# Ranking variants of a nanobody against Cmr5

The starting design was a 122-residue nanobody modelled against a largely helical surface of Cmr5, a CRISPR type III-B/RAMP module-associated protein from Bacillota. Every structure and binding outcome described here was computed, not measured.

Target sequence: MKQVCEKENNKTKTEYRALVRSLPSMIQTNGFAAVIAFLYAKRLKNTPHQKVYQTIFDWLKQQGILNSSDKEFIEAVTKQNRDGYKRMTWETMSLLDWLKRFAEGMIEVEPIKRQEAE

Starting design: QVQLQESGGGLVQPGGSLRLSCAASGFTSGIYIMSWVRQAPGEGREWVSSILVNTDFAYYDDSVKGRFTIARDNVKNTLYLLMDSLKSDDTAVYYCTTERFLGGSRGEETVWGQGTQVTVSS

The two are predicted to dock like this:
Amino acid sequence: MKQVCEKENNKTKTEYRALVRSLPSMIQTNGFAAVIAFLYAKRLKNTPHQKVYQTIFDWLKQQGILNSSDKEFIEAVTKQNRDGYKRMTWETMSLLDWLKRFAEGMIEVEPIKRQEAE
Amino acid sequence: QVQLQESGGGLVQPGGSLRLSCAASGFTSGIYIMSWVRQAPGEGREWVSSILVNTDFAYYDDSVKGRFTIARDNVKNTLYLLMDSLKSDDTAVYYCTTERFLGGSRGEETVWGQGTQVTVSS
């Protein structure tokens, strides 16, 4: 069997959960494009930021809001008109709500504390 | 539509190993969670492990962490559960499930397999 998903350390899972929980509020406060730029700035490989950045990009291409041939998410965002921007924002907020349920259901039973960030 | 067929269950001694497979037919691209859920006789369903397909993040219930590994073959759209150090408490029917996000107005689509029996007995 080829390389498959590996177990992840508790810190990475905690950071992913915190990120997914905070992004909707950041979008409402700072705007969608600013949040995508934030994720872009932090998108080192195998980080929660890169994973969420890529997930949103793939989702918006699948919805037909972004072109399947677009290669750079941050650039594709700047090309959208007002209606496209509103659609990106709405679809992303819906996706994040769904991802939040996943991340909250997957929190380690034995972390230091469920209510405390590390 | 997506259909799931589990296989690989069987009878094994404590400390033994099994590999479960879940073949997905009709699987399309998208944002998916794939999961293993188990049910022992007379008990409720218990979540075992999940993987978020596009990120390959995998999560495990504490009762199986370190013993079970969820894995996915992207080419064949096959989900695996590699079970090591099996205990009598692991005896159950194991189900493969998918949950596909359809968008905010359409919600999600959930599909269940038929299950495969795992029995851990001395």

Residues are numbered sequentially along each chain, not by an antibody scheme. In CDR1, Ile31 and Ile33 lay against an aromatic patch formed by the target's Trp59, Trp98 and Phe102. CDR2 reached from that patch toward target Lys13, Tyr16 and Lys51, using Leu52, Thr55, Phe57 and Tyr59. In CDR3, Phe101 met both tryptophans, while Glu99 and Glu108 formed salt bridges with target Arg101.

## Y59D

With Y59D in place, the binder was predicted to underperform the starting design. Tyr59 had rested against target Lys13, Phe102 and Ala103, and the candidate could not be placed reliably. Although aspartate might attract the lysine, it probably could not replace the ring's broad surface.

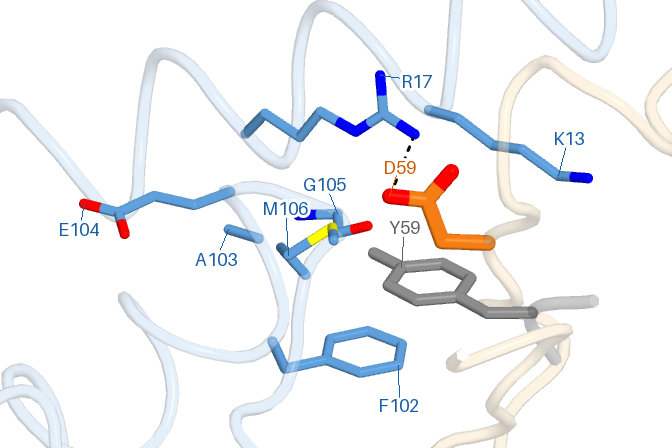
Y59D near target Lys13, Phe102 and Ala103, with the old side chain gray, the new one orange and target residues blue. Throughout, dashed lines are the polar contacts of just the one model drawn; the text goes by what most predictions agree on, which may be fewer bonds.

## D56K

The candidate carrying D56K bound more weakly than the starting design in the predictions. Asp56 in CDR2 had no consistent partner on the target, and the lysine's placement was uncertain, so the contacts did not explain the loss.

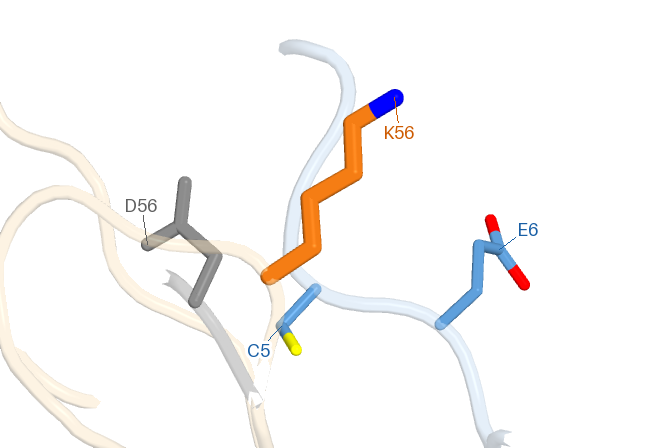
D56K laid onto the earlier design's pose, with target Cys5 and Glu6.

## A58R

A58R amounted to a predicted downgrade from the starting design. Ala58 in CDR2 had only grazed target Lys13. A long, positive side chain may have been unwelcome near that lysine, but no dependable pose emerged to support the idea.

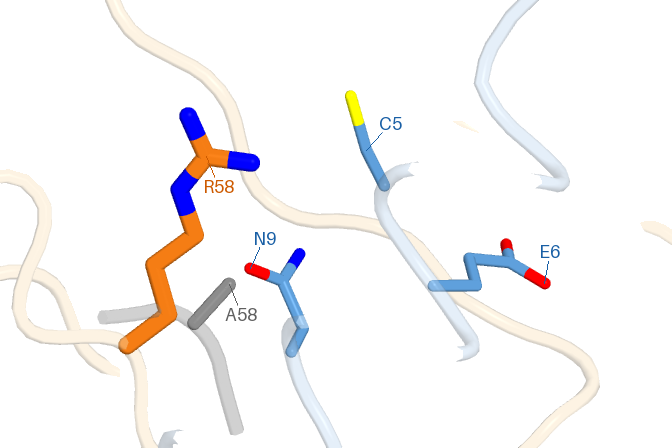
A58R with target Cys5, Glu6 and Asn9.

## L52F

As a result of L52F, computed affinity fell below that of the starting design. Leu52 had nestled against target Leu99 and Phe102. Phenylalanine is also hydrophobic, but its rigid ring may have been too bulky here; how the candidate sat remained unresolved.

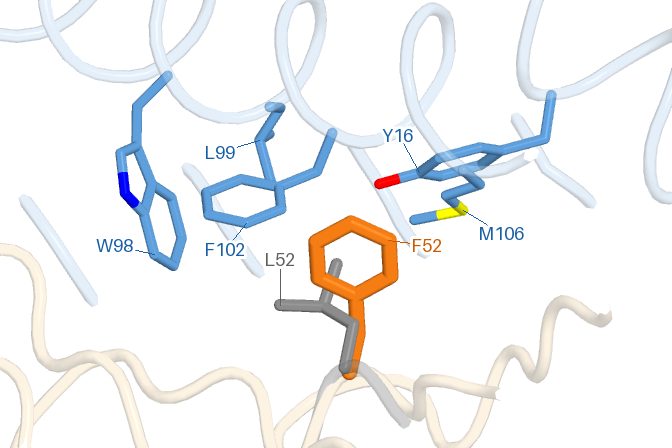
L52F among target Tyr16, Trp98, Leu99 and Phe102.

## D56G

The binder with D56G was expected to bind about as avidly as the starting design, which was retained. Neither aspartate nor glycine held a steady contact. The acid thus seemed dispensable, suggesting that D56K had suffered from the added lysine.

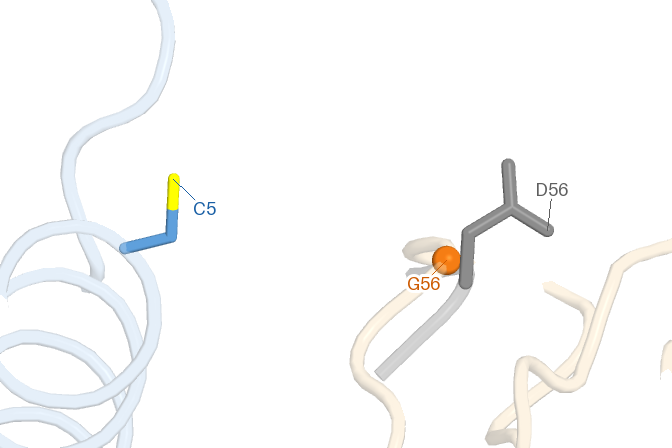
D56G with target Cys5.

## S105G

S105G, applied to the starting design, yielded a tighter predicted binder and was carried forward. Serine and glycine alike only brushed target Trp90, but the pose shifted. The backbone of binder Gly104 gained a hydrogen bond to target Glu91, and binder Phe57 met target Lys13. Glycine's flexibility may have let CDR3 settle more favorably.

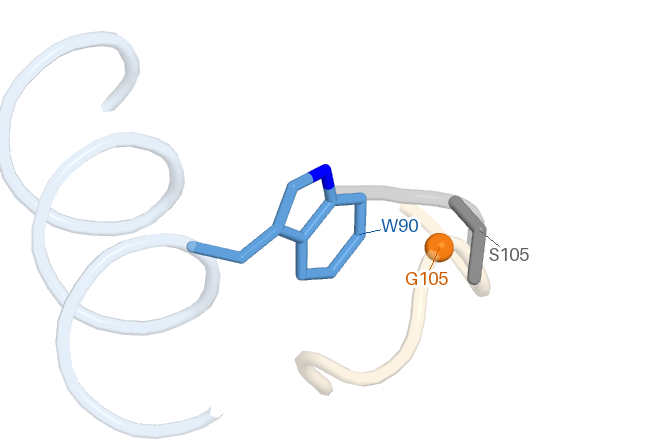
S105G beside target Trp90.

## I33L

With I33L in place, the modelled binder fell far behind the best design so far. Ile33 had leaned on target Trp98 and Phe102, whereas the leucine candidate found no clear seat. The two side chains are the same size, so the position of the branch probably mattered.

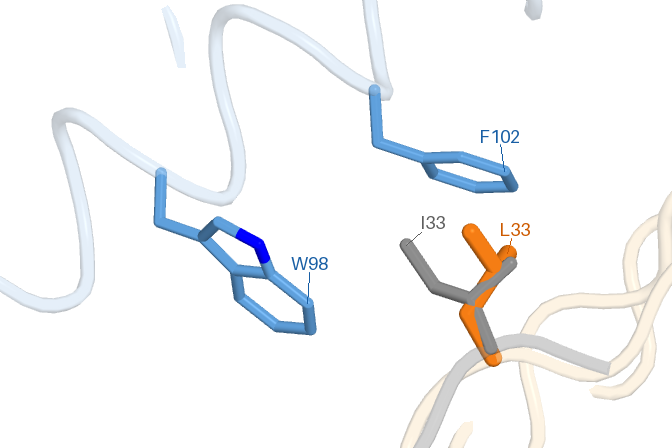
I33L laid onto the earlier design's pose, with target Trp98 and Phe102.

## E99W

The E99W candidate was computed to bind far more weakly than the best design so far. Glu99 had both pressed against target Trp98 and hydrogen-bonded to it. No trustworthy pose remained, plausibly because tryptophan removed the hydrogen-bond acceptor and the negative charge while adding considerable bulk.

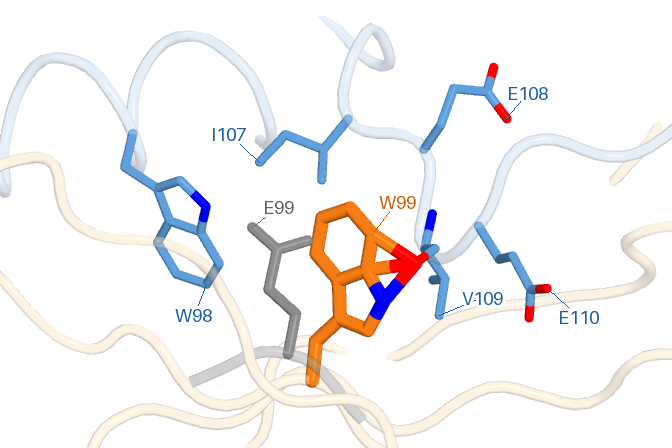
E99W with target Trp98, Ile107 and Val109.

## Y59F+F101L

Y59F+F101L was a large predicted downgrade from the best design so far. Tyr59 had touched target Lys13, Phe102, Gly105 and Met106, while binder Phe101 had sat against target Trp59, Ser94, Leu95 and Trp98. One change removed a hydroxyl and the other an aromatic ring. The resulting pose was uncertain, and their effects could not be separated.

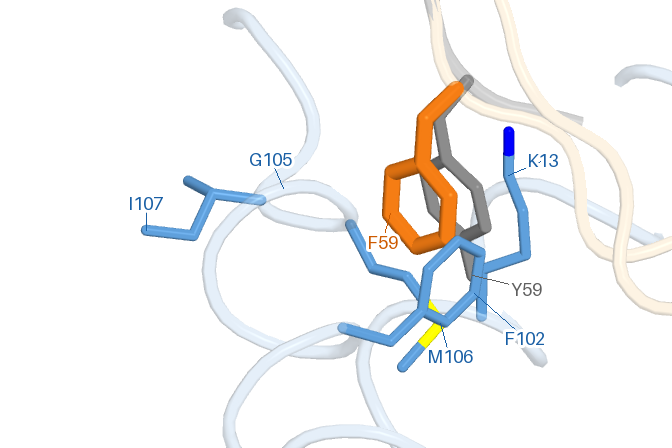
Y59F laid onto the earlier design's pose, with target Lys13, Phe102 and Met106.

## T55P

With T55P, predicted affinity was neither appreciably gained nor lost, and the best design so far kept its threonine. Proline lay against target Lys51 just as threonine had. The pose shifted and binder Glu99 lost its packing against target Trp98, apparently at little net cost.

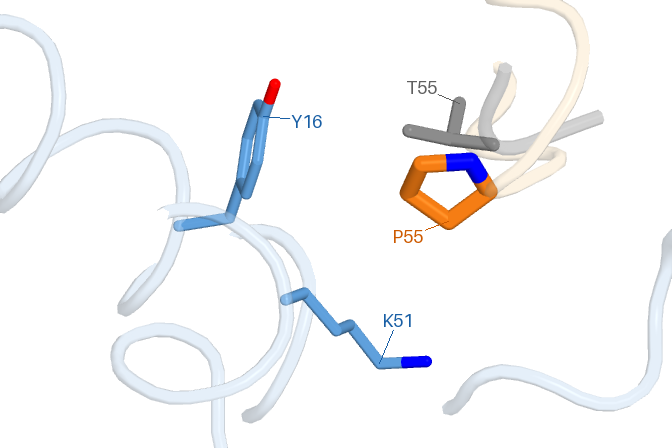
T55P beside target Tyr16 and Lys51.

## G104A

The binder with G104A was expected to bind more avidly than the best design so far, and the change joined S105G. Alanine kept the backbone hydrogen bond to target Glu91 and added packing against Trp90 and Glu91. Its methyl group probably filled a little space that glycine had left empty.

As the pose adjusted, binder Arg45, Leu52 and Tyr59 gained contact with target Pro111, Trp98 and Ala103, respectively, while binder Phe57 left target Lys13.

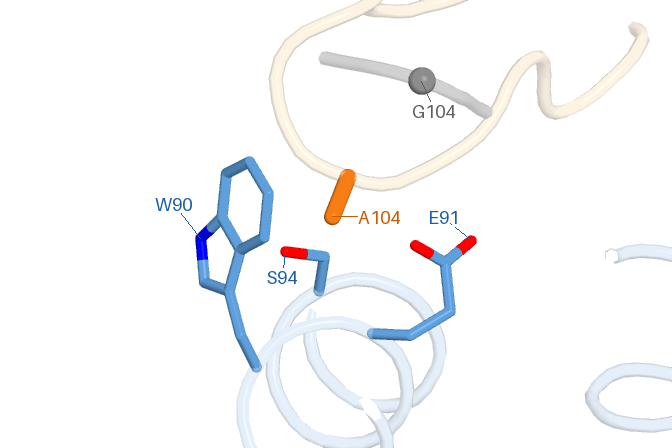
G104A with target Trp90, Glu91 and Ser94, the old binder laid onto the new pose.

## F101I

F101I, applied to the best design so far, yielded a far looser predicted binder. The phenylalanine had spanned target Trp59, Ser94, Leu95 and Trp98, and no convincing arrangement emerged without it. A shorter, branched side chain likely could not meet the tryptophans as a flat ring did.

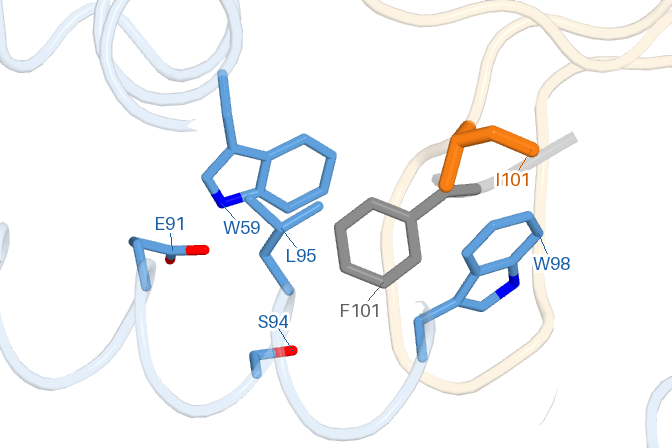
F101I among target Trp59, Ser94, Leu95 and Trp98.

## L52I+E108D

With L52I+E108D in place, the binder was predicted to underperform the best design so far by a wide margin. Leu52 had reached target Trp98, Leu99 and Phe102, but isoleucine reached only Leu99. The binder's shorter Asp108 kept the salt bridge to target Arg101 and traded packing against Trp98 for a hydrogen bond. In the shifted pose, binder Trp47 also parted from target Ile107. Thinner packing may have caused the loss, though neither change was tested alone.

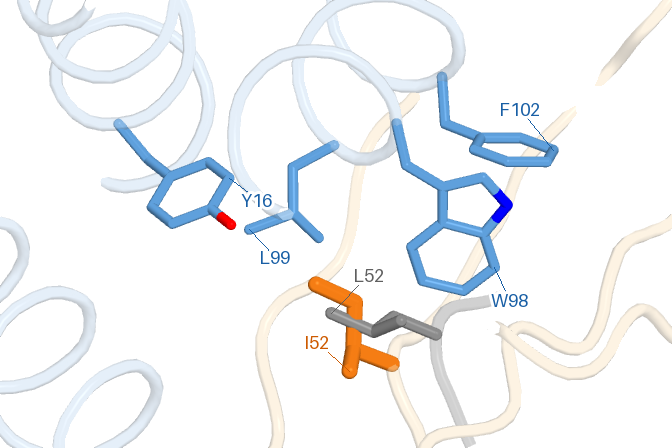
L52I with target Trp98, Leu99 and Phe102.

## I31L+L52S

The I31L+L52S candidate was computed to bind far more strongly than the best design so far, and both changes were kept. Leu31 preserved the contacts with target Trp59 and Trp98 and also reached target Thr55. Ser52 gave up leucine's hydrophobic contacts and made no lasting ones of its own.

The pose moved, bringing binder Asn54 against target Thr55. The binder's own Thr55 met target Tyr16 and made a backbone hydrogen bond to Lys51. Meanwhile, binder Arg45, Tyr59 and Glu99 lost packing against target Pro111, Ala103 and Trp98, respectively. A smaller residue at binder position 52 may have let CDR2 reseat while Leu31 extended the hydrophobic contact, but the credit belonged to the pair.

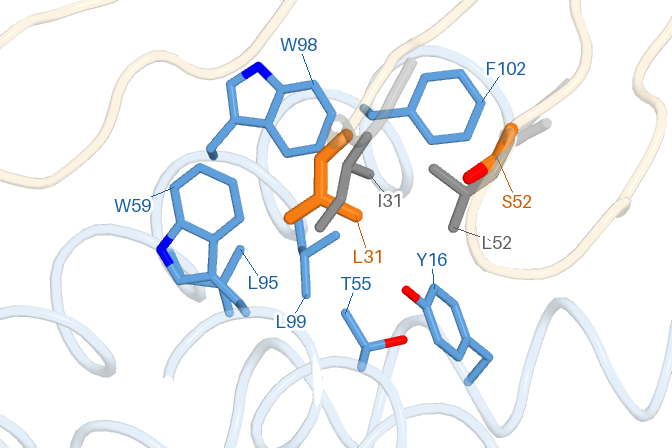
I31L+L52S with target Tyr16, Thr55, Trp59, Trp98 and Phe102.

## F101I on the I31L+L52S background

In this setting, F101I proved a steep predicted downgrade from the best design so far. Binder Phe101 had still occupied its site among target Trp59, Ser94, Leu95 and Trp98, and isoleucine again left the complex ill defined. The apparent need for the ring had survived the shift in pose.

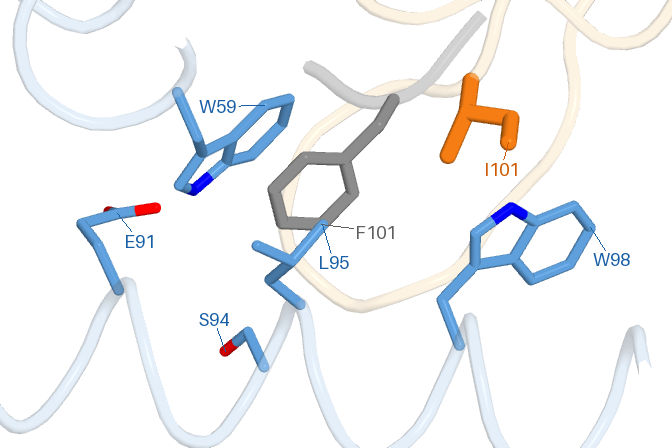
F101I with target Trp59, Glu91, Leu95 and Trp98.

## I33T

After I33T, modelled affinity stayed about level with the best design so far, which kept Ile33. Threonine maintained the contact with target Phe102, and binder Val37 picked up target Val109. Threonine and isoleucine both branch at the beta carbon, unlike leucine, so shape may have counted for more than hydrophobicity, although I33L had been tested on an earlier design.

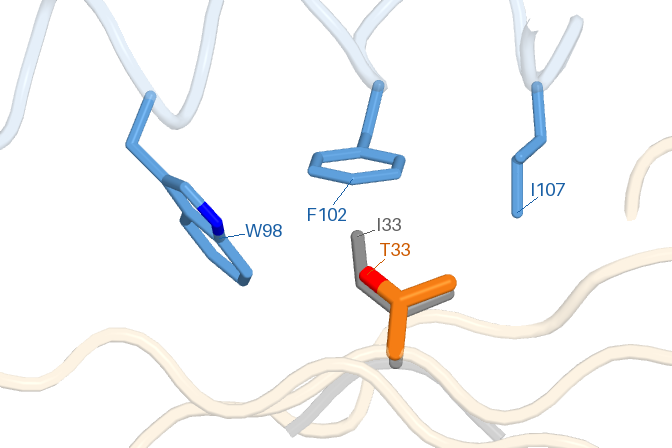
I33T with target Trp98, Phe102 and Ile107.

## T55Y+G105I

The binder with T55Y+G105I was expected to bind far less avidly than the best design so far. Binder Thr55 had fitted against target Tyr16 and Lys51, with a backbone hydrogen bond to the latter, and binder Gly105 had skimmed target Trp90 and Ser94. The candidate's orientation was unclear. Added bulk at either position, or the loss of glycine's flexibility, could have been responsible.

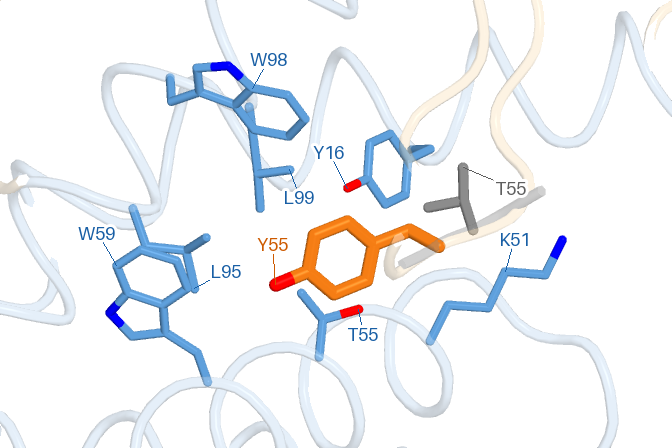
T55Y with target Tyr16, Lys51, Thr55 and Trp59.

## F101V

F101V, applied to the best design so far, yielded a much looser binder in the predictions. With no reliable pose, nothing showed valine replacing the ring's contacts with target Trp59, Ser94, Leu95 and Trp98. Smaller even than isoleucine, it presumably left the site underfilled.

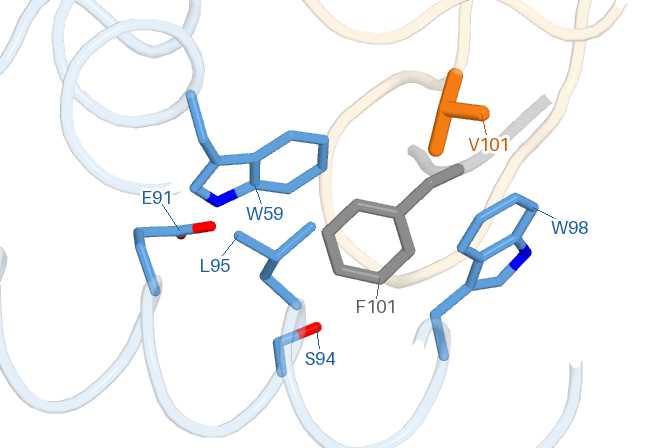
F101V among target Trp59, Ser94, Leu95 and Trp98.

## The final design

The best design overall carried I31L+L52S+G104A+S105G. It was predicted to bind far better than the starting design, through a confidently modelled interface.

Final design: QVQLQESGGGLVQPGGSLRLSCAASGFTSGLYIMSWVRQAPGEGREWVSSISVNTDFAYYDDSVKGRFTIARDNVKNTLYLLMDSLKSDDTAVYYCTTERFLGAGRGEETVWGQGTQVTVSS

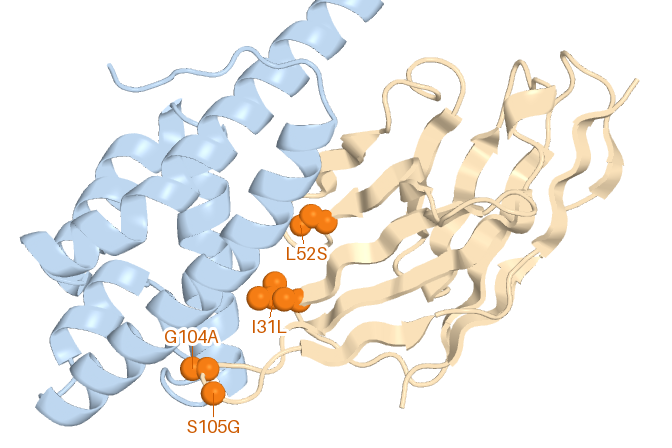
The whole final complex, with the target pale blue, the binder pale orange and the side chains of I31L+L52S+G104A+S105G as orange spheres.

## What this target wants from a binder

The predictions favored hydrophobic cover for the target's Trp59, Trp98 and Phe102. The binder supplied it with an aromatic ring at 101, a beta-branched residue at 33, and leucine at 31 paired with a small serine at 52. Its glutamates at 99 and 108 engaged target Trp98 and complemented the charge of Arg101.

In CDR2, the favored design kept aromatic Phe57 and Tyr59 around target Lys13, and a compact residue at 55 against target Tyr16 and Lys51. In CDR3, small residues suited the surface at target Trp90 and Glu91, with alanine at binder position 104 and glycine at 105.

The predictions argued most consistently against an aliphatic replacement for binder Phe101. They also disfavored leucine at 33, large rings at 52 or 99, positive side chains at 56 or 58, and aspartate at 59. L52I+E108D and T55Y+G105I were best avoided as combinations, with their individual effects unknown.